The target is a Bacteroidota sensor of ECF-type sigma factor.

Target sequence: MKTLRIYTLFFALISLAFSAQAQGRRGGQRGEKIDAARTAFLTDKMKLTPEQAQKFWPLYNEFDAKRKELRQKGRPFKGQNLETLSDAQIKDQMTLMFDNRQKELNLDKEYADKFQKVISVRQLAAMYKGEREFTKALLQKLNESKVGPAED

Starting minibinder sequence: SEEELIELLLEVVEYITDYLSDDDEELKEIFRSLIQEILEEYPEGFSSEEKEFLKDVLKEFKSSQ

In silico complex, binder last:
């Protein structure tokens, strides 16, 4: 029941993104709808009360923005062919990778403490598990979309 | 249409790169496999720049072995 409801919300939002294509080639509108679907998914999985949701989501959005920046800037060898890099350049990229992994861990710990001022530890665990489940659902939808129109 | 599907695939791929955990080897492999299949299914559907983006994502999400 819960899984079907969440897939229904996700599918509806992706279908709406297809309809918005008629307005132009592409916009940020699809990203906003994926974000909305994730918010609805996590609110349900965490069983947030309305009061908790009002306090949690601003904090989560702050966390998410910081995490996203660290992941985008700290990816090693982004856009680079290892064969064109010197040993020194490879060492620099490895150092950057380790530094950013550490910063991300520190961010997770900081916000785990902040979140627990607003939600229970059980709800926090549901948040972590739910984020992975949503990403997996998005991958499943991607696989279904590629199978459709041009199979053969 | 094929253009609509390709645009959606690129946006979803970009979204997932921001949220897929680097230590989640299972989802990383699923993601890589899907990107490879997409490139094989639509070889004429991507610009050179879009192909490079997808190849860069494949390199970024290799197994950590």
């Amino acid at each position: 029941m819960k899984t079907l409801r969440i897939y229904t919300l996700f599918f509806a939002l992706i279908s709406l993104a297809f309809s918005a294509q008629a307005q132009g080639r592409r916009g940020g509108q699809r990203g906003e709808k994926i974000d909305a679907a994730r918010t609805a998914f996590l609110t349900d999985k965490m069983k947030l009360t309305p009061e908790q949701a009002q306090k949690f989501w601003p904090l989560y959005n702050e966390f998410d923005a910081k995490r996203k920046e660290l992941r985008q800037k700290g990816r090693p060898f982004k856009g680079q062919n290892l064969e064109t890099l010197s040993d020194a350049q490879i060492k620099d990229q490895m150092t950057l990778m380790f530094d950013n992994r550490q910063k991300e861990l520190n961010l997770d710990k900081e916000y785990a403490d902040k979140f627990q001022k607003v939600i229970s530890v059980r709800q926090l665990a549901a948040m972590y598990k739910g984020e992975r489940e949503f990403t997996k659902a998005l991958l499943q939808k991607l696989n279904e979309s590629k199978v459709g129109p041009a199979e053969d | 249409s094929e253009e609509e599907l390709i645009e959606l695939l690129l946006e979803v791929v970009e979204y997932i790169t921001d949220y897929l955990s680097d230590d989640d080897e299972e989802l990383k492999e699923i993601f890589r496999s899907l990107i490879q299949e997409i490139l094989e299914e639509y070889p004429e559907g991507f610009s050179s720049e879009e192909k490079e983006f997808l190849k860069d994502v494949l390199k970024e999400f290799k197994s950590s072995q």

All structures and outcomes here are predictions, with no affinity measurements behind them.

## Trial 1: E11Q, T17Q, F31D and Y42W

The starting binder, the first template, receives E11Q, T17Q, F31D and Y42W, a set strongly disfavored by the calculation. In the template, E11 forms a salt bridge with target R30, and F31 rests against target L139. The variant cannot be placed reliably, so its contacts are unknown. A charged aspartate beside that leucine is plausibly costly, but no single substitution can be blamed. None is kept.

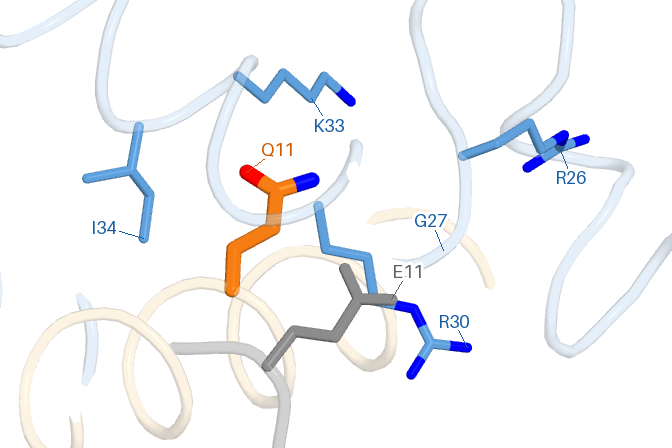
E11Q is shown near target R30, K33 and I34, with the old side chain gray, the new one orange and target residues blue. Dashes in these pictures mark polar contacts in a single prediction; a bond that most other predictions lack is treated as absent in the text.

## Trial 2: L8F and K59E

The pair L8F and K59E is favored. In the first helix, binder L8 contacts only target F18, whereas the phenylalanine also reaches target I14, K141 and L142. Binder position 59 makes no lasting contact in either form. The larger ring probably fills a hydrophobic patch more fully, although the trial does not isolate it. Both substitutions enter the template.

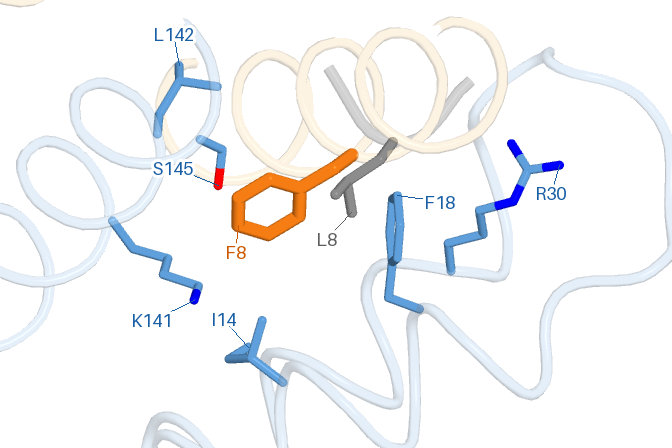
L8F is shown among target I14, F18, K141 and L142.

## Trial 3: E11D

E11D makes little difference to the calculation. The binder glutamate lies against target R30 and I34; the shorter aspartate loses I34 but forms a salt bridge with R30. Gains and losses appear to balance, and the template keeps E11.

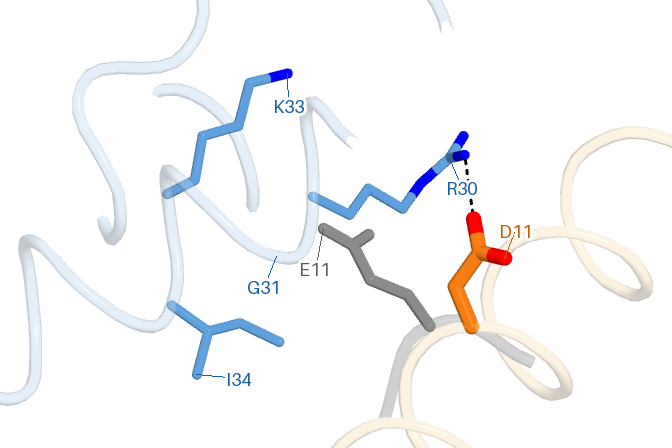
E11D is shown beside target R30, G31, K33 and I34.

## Trial 4: S1G

The calculation is indifferent to S1G. Neither serine nor glycine at the binder's amino terminus holds a contact with the target, and S1 stays.

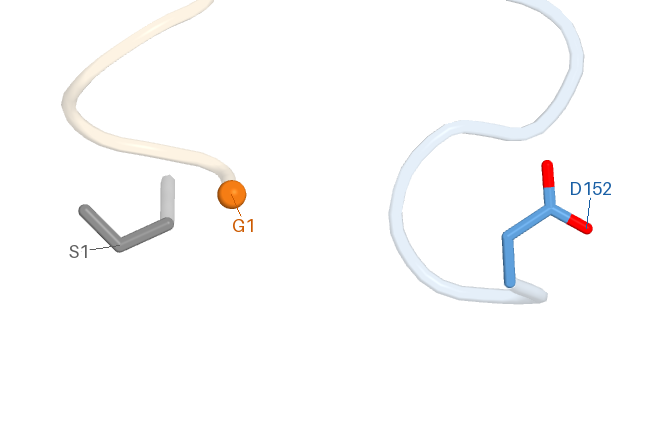
S1G is shown with target D152.

## Trial 5: G45A

G45A, in a binder loop, is favored by the calculation and joins the template. Neither residue touches the target consistently, and a salt bridge between binder E50 and target R25 disappears, so the contacts do not explain the gain. Alanine may restrict the loop's flexibility.

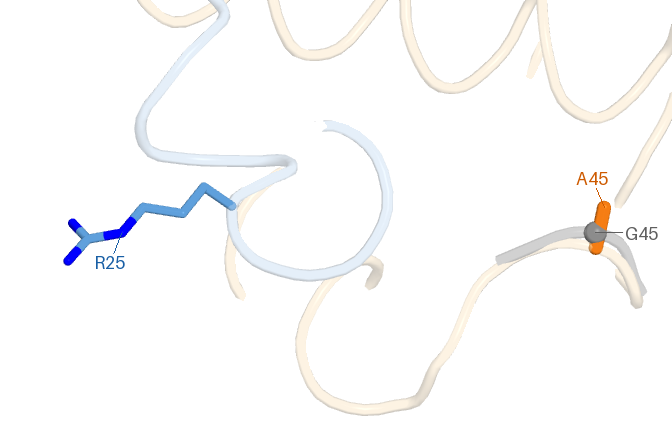
G45A is shown with target R25.

## Trial 6: Y15H

With Y15H, the outcome is essentially unchanged. The tyrosine, in the first helix, contacts target I34, R38, F134, T135 and L138. Histidine keeps the last three and adds a hydrogen bond to T135, which perhaps offsets its reduced packing. The template retains Y15.

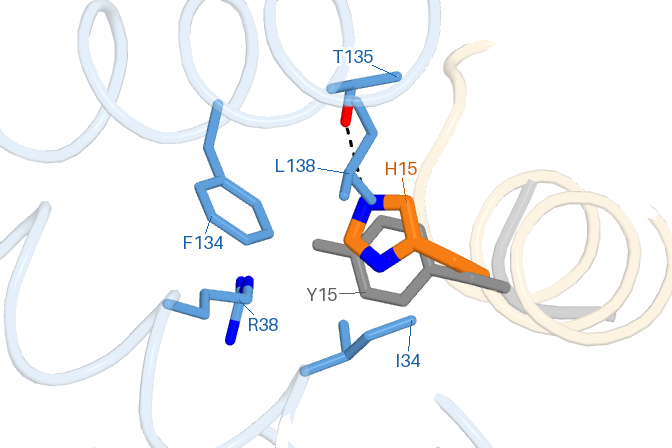
Y15H is shown among target I34, R38, F134, T135 and L138, with the old binder laid onto the new pose.

## Trial 7: S1H, I16Y, L27S and E60K

Combining S1H, I16Y, L27S and E60K is strongly disfavored. In the second helix, binder L27 nestles against target R132, T135, K136 and L139, which serine only grazes. E60K replaces a salt bridge to target R75 with two neighboring positive charges. Binder position 16 exchanges target L139 for T135 and L138, and the whole binder shifts. Lost packing and charge repulsion are both plausible causes, and the template stands.

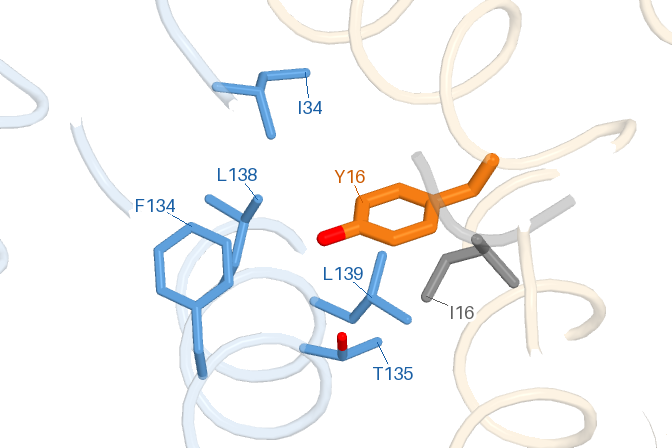
I16Y is shown near target T135, L138 and L139.

## Trial 8: E60I

The calculation disfavors E60I. Isoleucine at this third-helix position still touches target R75 but cannot form the glutamate's salt bridge. This suggests that the charge pairing is useful in this template, which keeps E60.

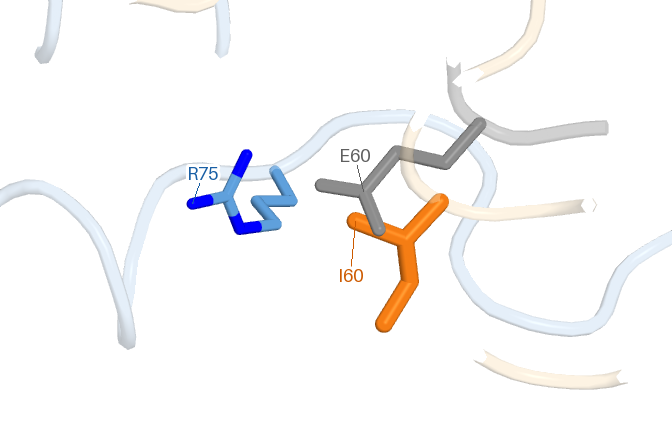
E60I is shown beside target R75.

## Trial 9: I6V and F31L

Together, I6V and F31L are disfavored. Binder I6 has no stable target contact, and valine merely brushes target R25. Leucine at position 31 meets target L139, as phenylalanine does, but nearby binder L34 loses its contact with that residue. Packing along the second helix may be disturbed, though this trial cannot separate the two substitutions. Neither is carried forward.

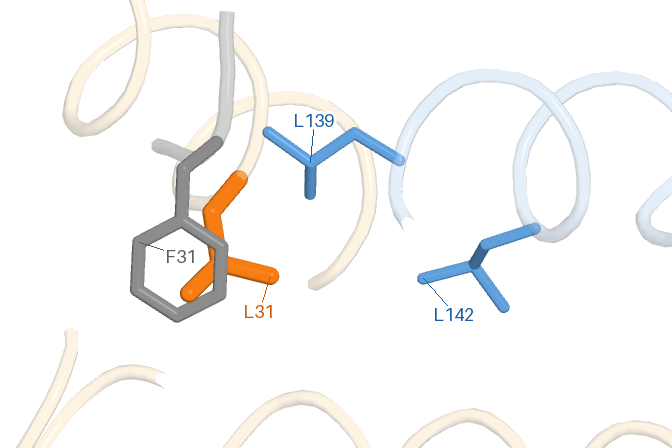
F31L is shown with target L139 and L142.

## Trial 10: S1Y and Y19K

S1Y with Y19K is strongly disfavored by the calculation. In the template, S1 has no regular partner, while Y19, at the end of the first helix, packs against and hydrogen bonds to target R38, D64 and K68. The variant yields no dependable model of the complex. A likely explanation is that lysine removes the ring and brings positive charge near two basic residues, though S1Y may also contribute. The template is unchanged.

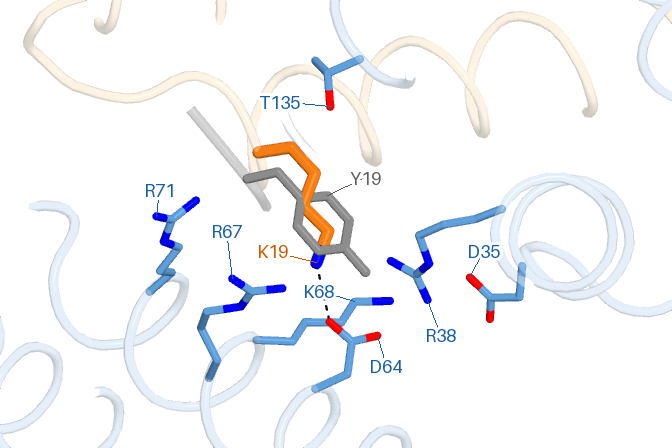
Y19K is shown among target R38, D64, R67 and K68.

## Trial 11: F31L

On its own, F31L is disfavored, so the loss in trial 9 need not involve I6V. Both side chains contact target L139, leaving no obvious missing interaction. The larger ring may fill the space better or support the binder's own helices. F31 remains.

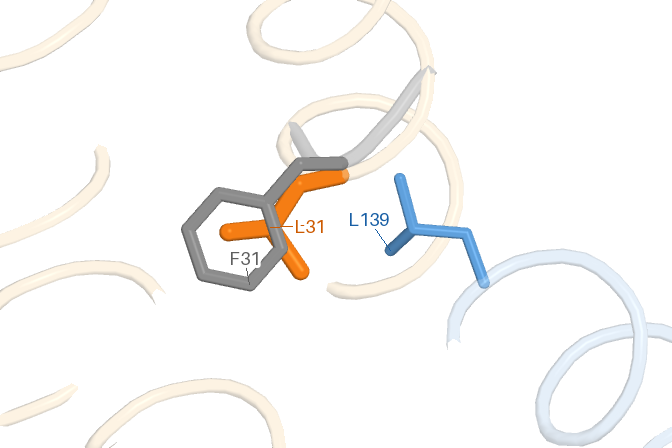
F31L is shown beside target L139.

## Trial 12: I6V, E14Q, Y15H and V57A

The set I6V, E14Q, Y15H and V57A is favored, and all four enter the template. Binder V6 now rests on target R25. Binder Q14 lies against target R30 and G31, where the glutamate only skims R30. Binder H15 gives up target R38 but hydrogen bonds to target T135 and, unlike in trial 6, keeps target I34. Position 57 has no steady contact before or after, while binder E7 gains a salt bridge with target K33. The first helix seems better seated, but the gain cannot be assigned to one substitution here.

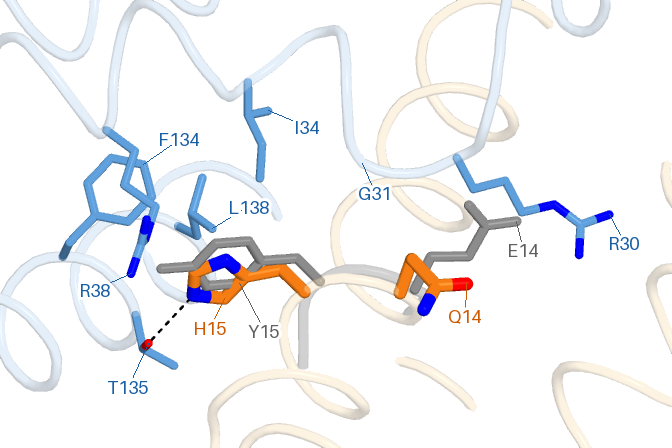
Y15H and E14Q are shown near target R30, G31, I34 and T135.

## Trial 13: Y19T and E60I

Y19T paired with E60I comes out about level with the template. Binder Y19 contacts target R38, D64, R67 and K68; threonine keeps only R67 and adds a backbone hydrogen bond with target R71. Isoleucine again forfeits the salt bridge to target R75. New packing elsewhere, such as binder V12 on target L138, may compensate, but the contacts do not clearly account for the neutral result. Neither substitution is adopted.

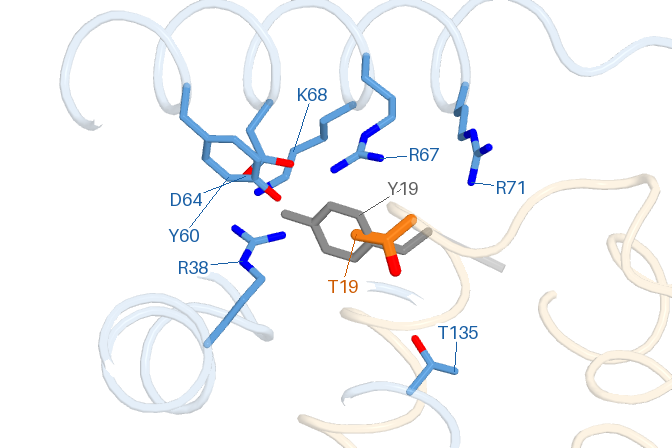
Y19T is shown among target R38, D64, R67, K68 and R71.

## Trial 14: V12W, I16Q, E26Q and E49Q

A variant carrying V12W, I16Q, E26Q and E49Q is heavily disfavored. In the template, V12 and I16 touch target L142 and L139, respectively. Binder E26 forms salt bridges with target R132 and K136, and binder E49 with target R30. No trustworthy pose emerges for the variant. Crowding by tryptophan, a polar group against leucine and the removal of two negative charges could each contribute. The template stays as it is.

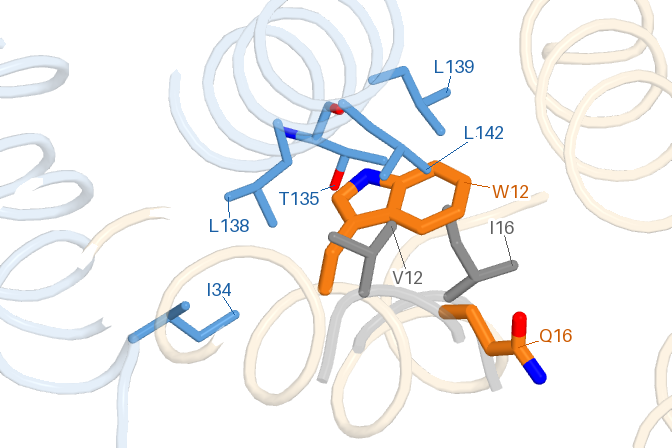
V12W and I16Q are shown near target L138, L139 and L142, with the variant laid onto the template's pose.

## Trial 15: Y19T

Y19T alone is disfavored by the calculation. Threonine retains contact with target R67 but loses the tyrosine's packing on target R38, D64 and K68, along with hydrogen bonds to the last two. It is probably too short to span the site. The same substitution is tolerated alongside E60I in trial 13, however, so its cost appears to depend on context. Y19 is retained.

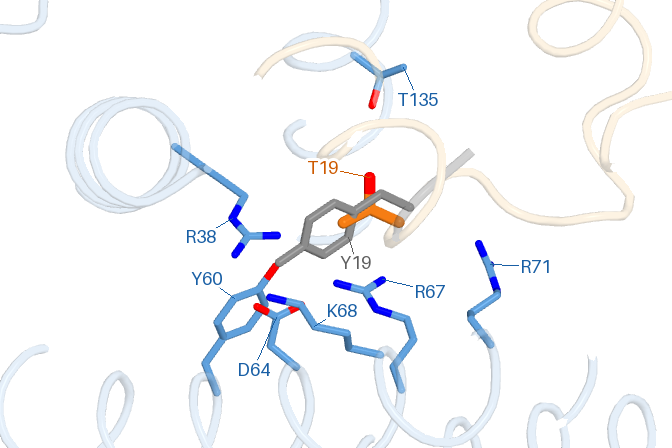
Y19T is shown with target R38, D64, R67 and K68.

## Trial 16: H15Y

The reversion H15Y is strongly disfavored, and the template keeps H15. Tyrosine regains target R38 but loses both the packing and the hydrogen bond to target T135. That bond alone is an insufficient explanation, because histidine also makes it in trial 6, where the two residues fare alike. The value of histidine seems to depend on one or more of the other substitutions from trial 12.

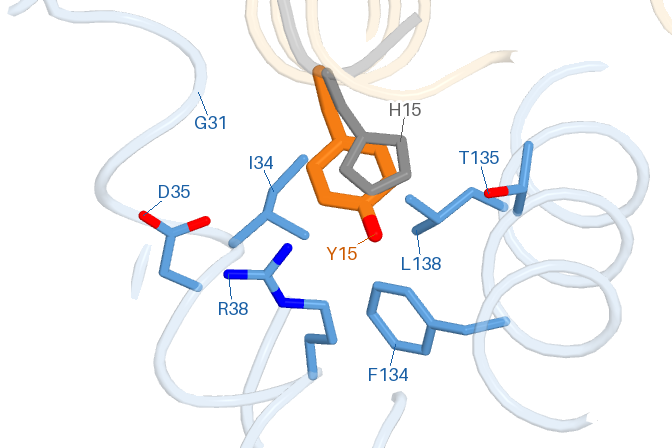
H15Y is shown among target I34, R38, F134, T135 and L138.

## The resulting design

The best design is the template from trial 12, which the calculation strongly favors over the start. It carries I6V, L8F, E14Q, Y15H, G45A, V57A and K59E.

Final sequence: SEEELVEFLLEVVQHITDYLSDDDEELKEIFRSLIQEILEEYPEAFSSEEKEFLKDALEEFKSSQ

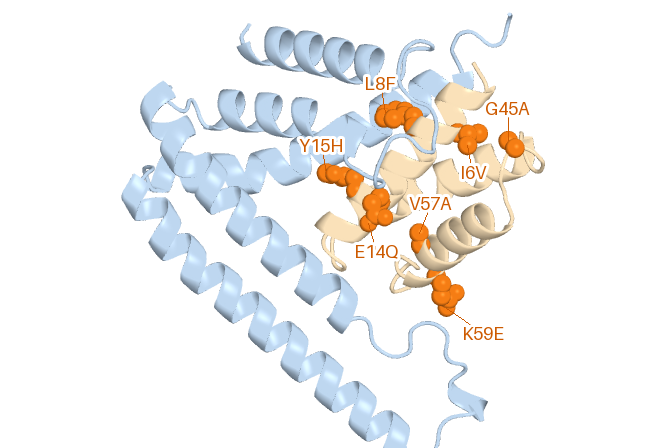
The final complex is shown with the target pale blue, the binder pale orange and the side chains that differ from the start as orange spheres.

The predictions favor a binder that covers target L138, L139 and L142 with hydrophobic side chains from two helices. Binder F8, V12 and I16 contribute from the first, with F8 also reaching target I14 and F18. Binder L27, F31, L34 and I38 contribute from the second, and phenylalanine is preferred to leucine at position 31.

Beside this patch, the predictions favor rings that can also hydrogen bond: histidine at binder position 15, facing target T135, and tyrosine at 19, facing target D64 and K68. Both preferences depend on the surrounding sequence. Alanine is preferred to glycine at loop position 45. Around the edge, acidic binder residues meet basic target residues: D24 and E26 pair with R132, E37 with K146, E49 with R30, and E60 with R75, although only the last of these is tested alone.

Changes to avoid, judging from disfavored combinations, are polar or charged side chains at binder positions 16, 27 and 31, a bulky one at 12, and positive charge at 19 or 60.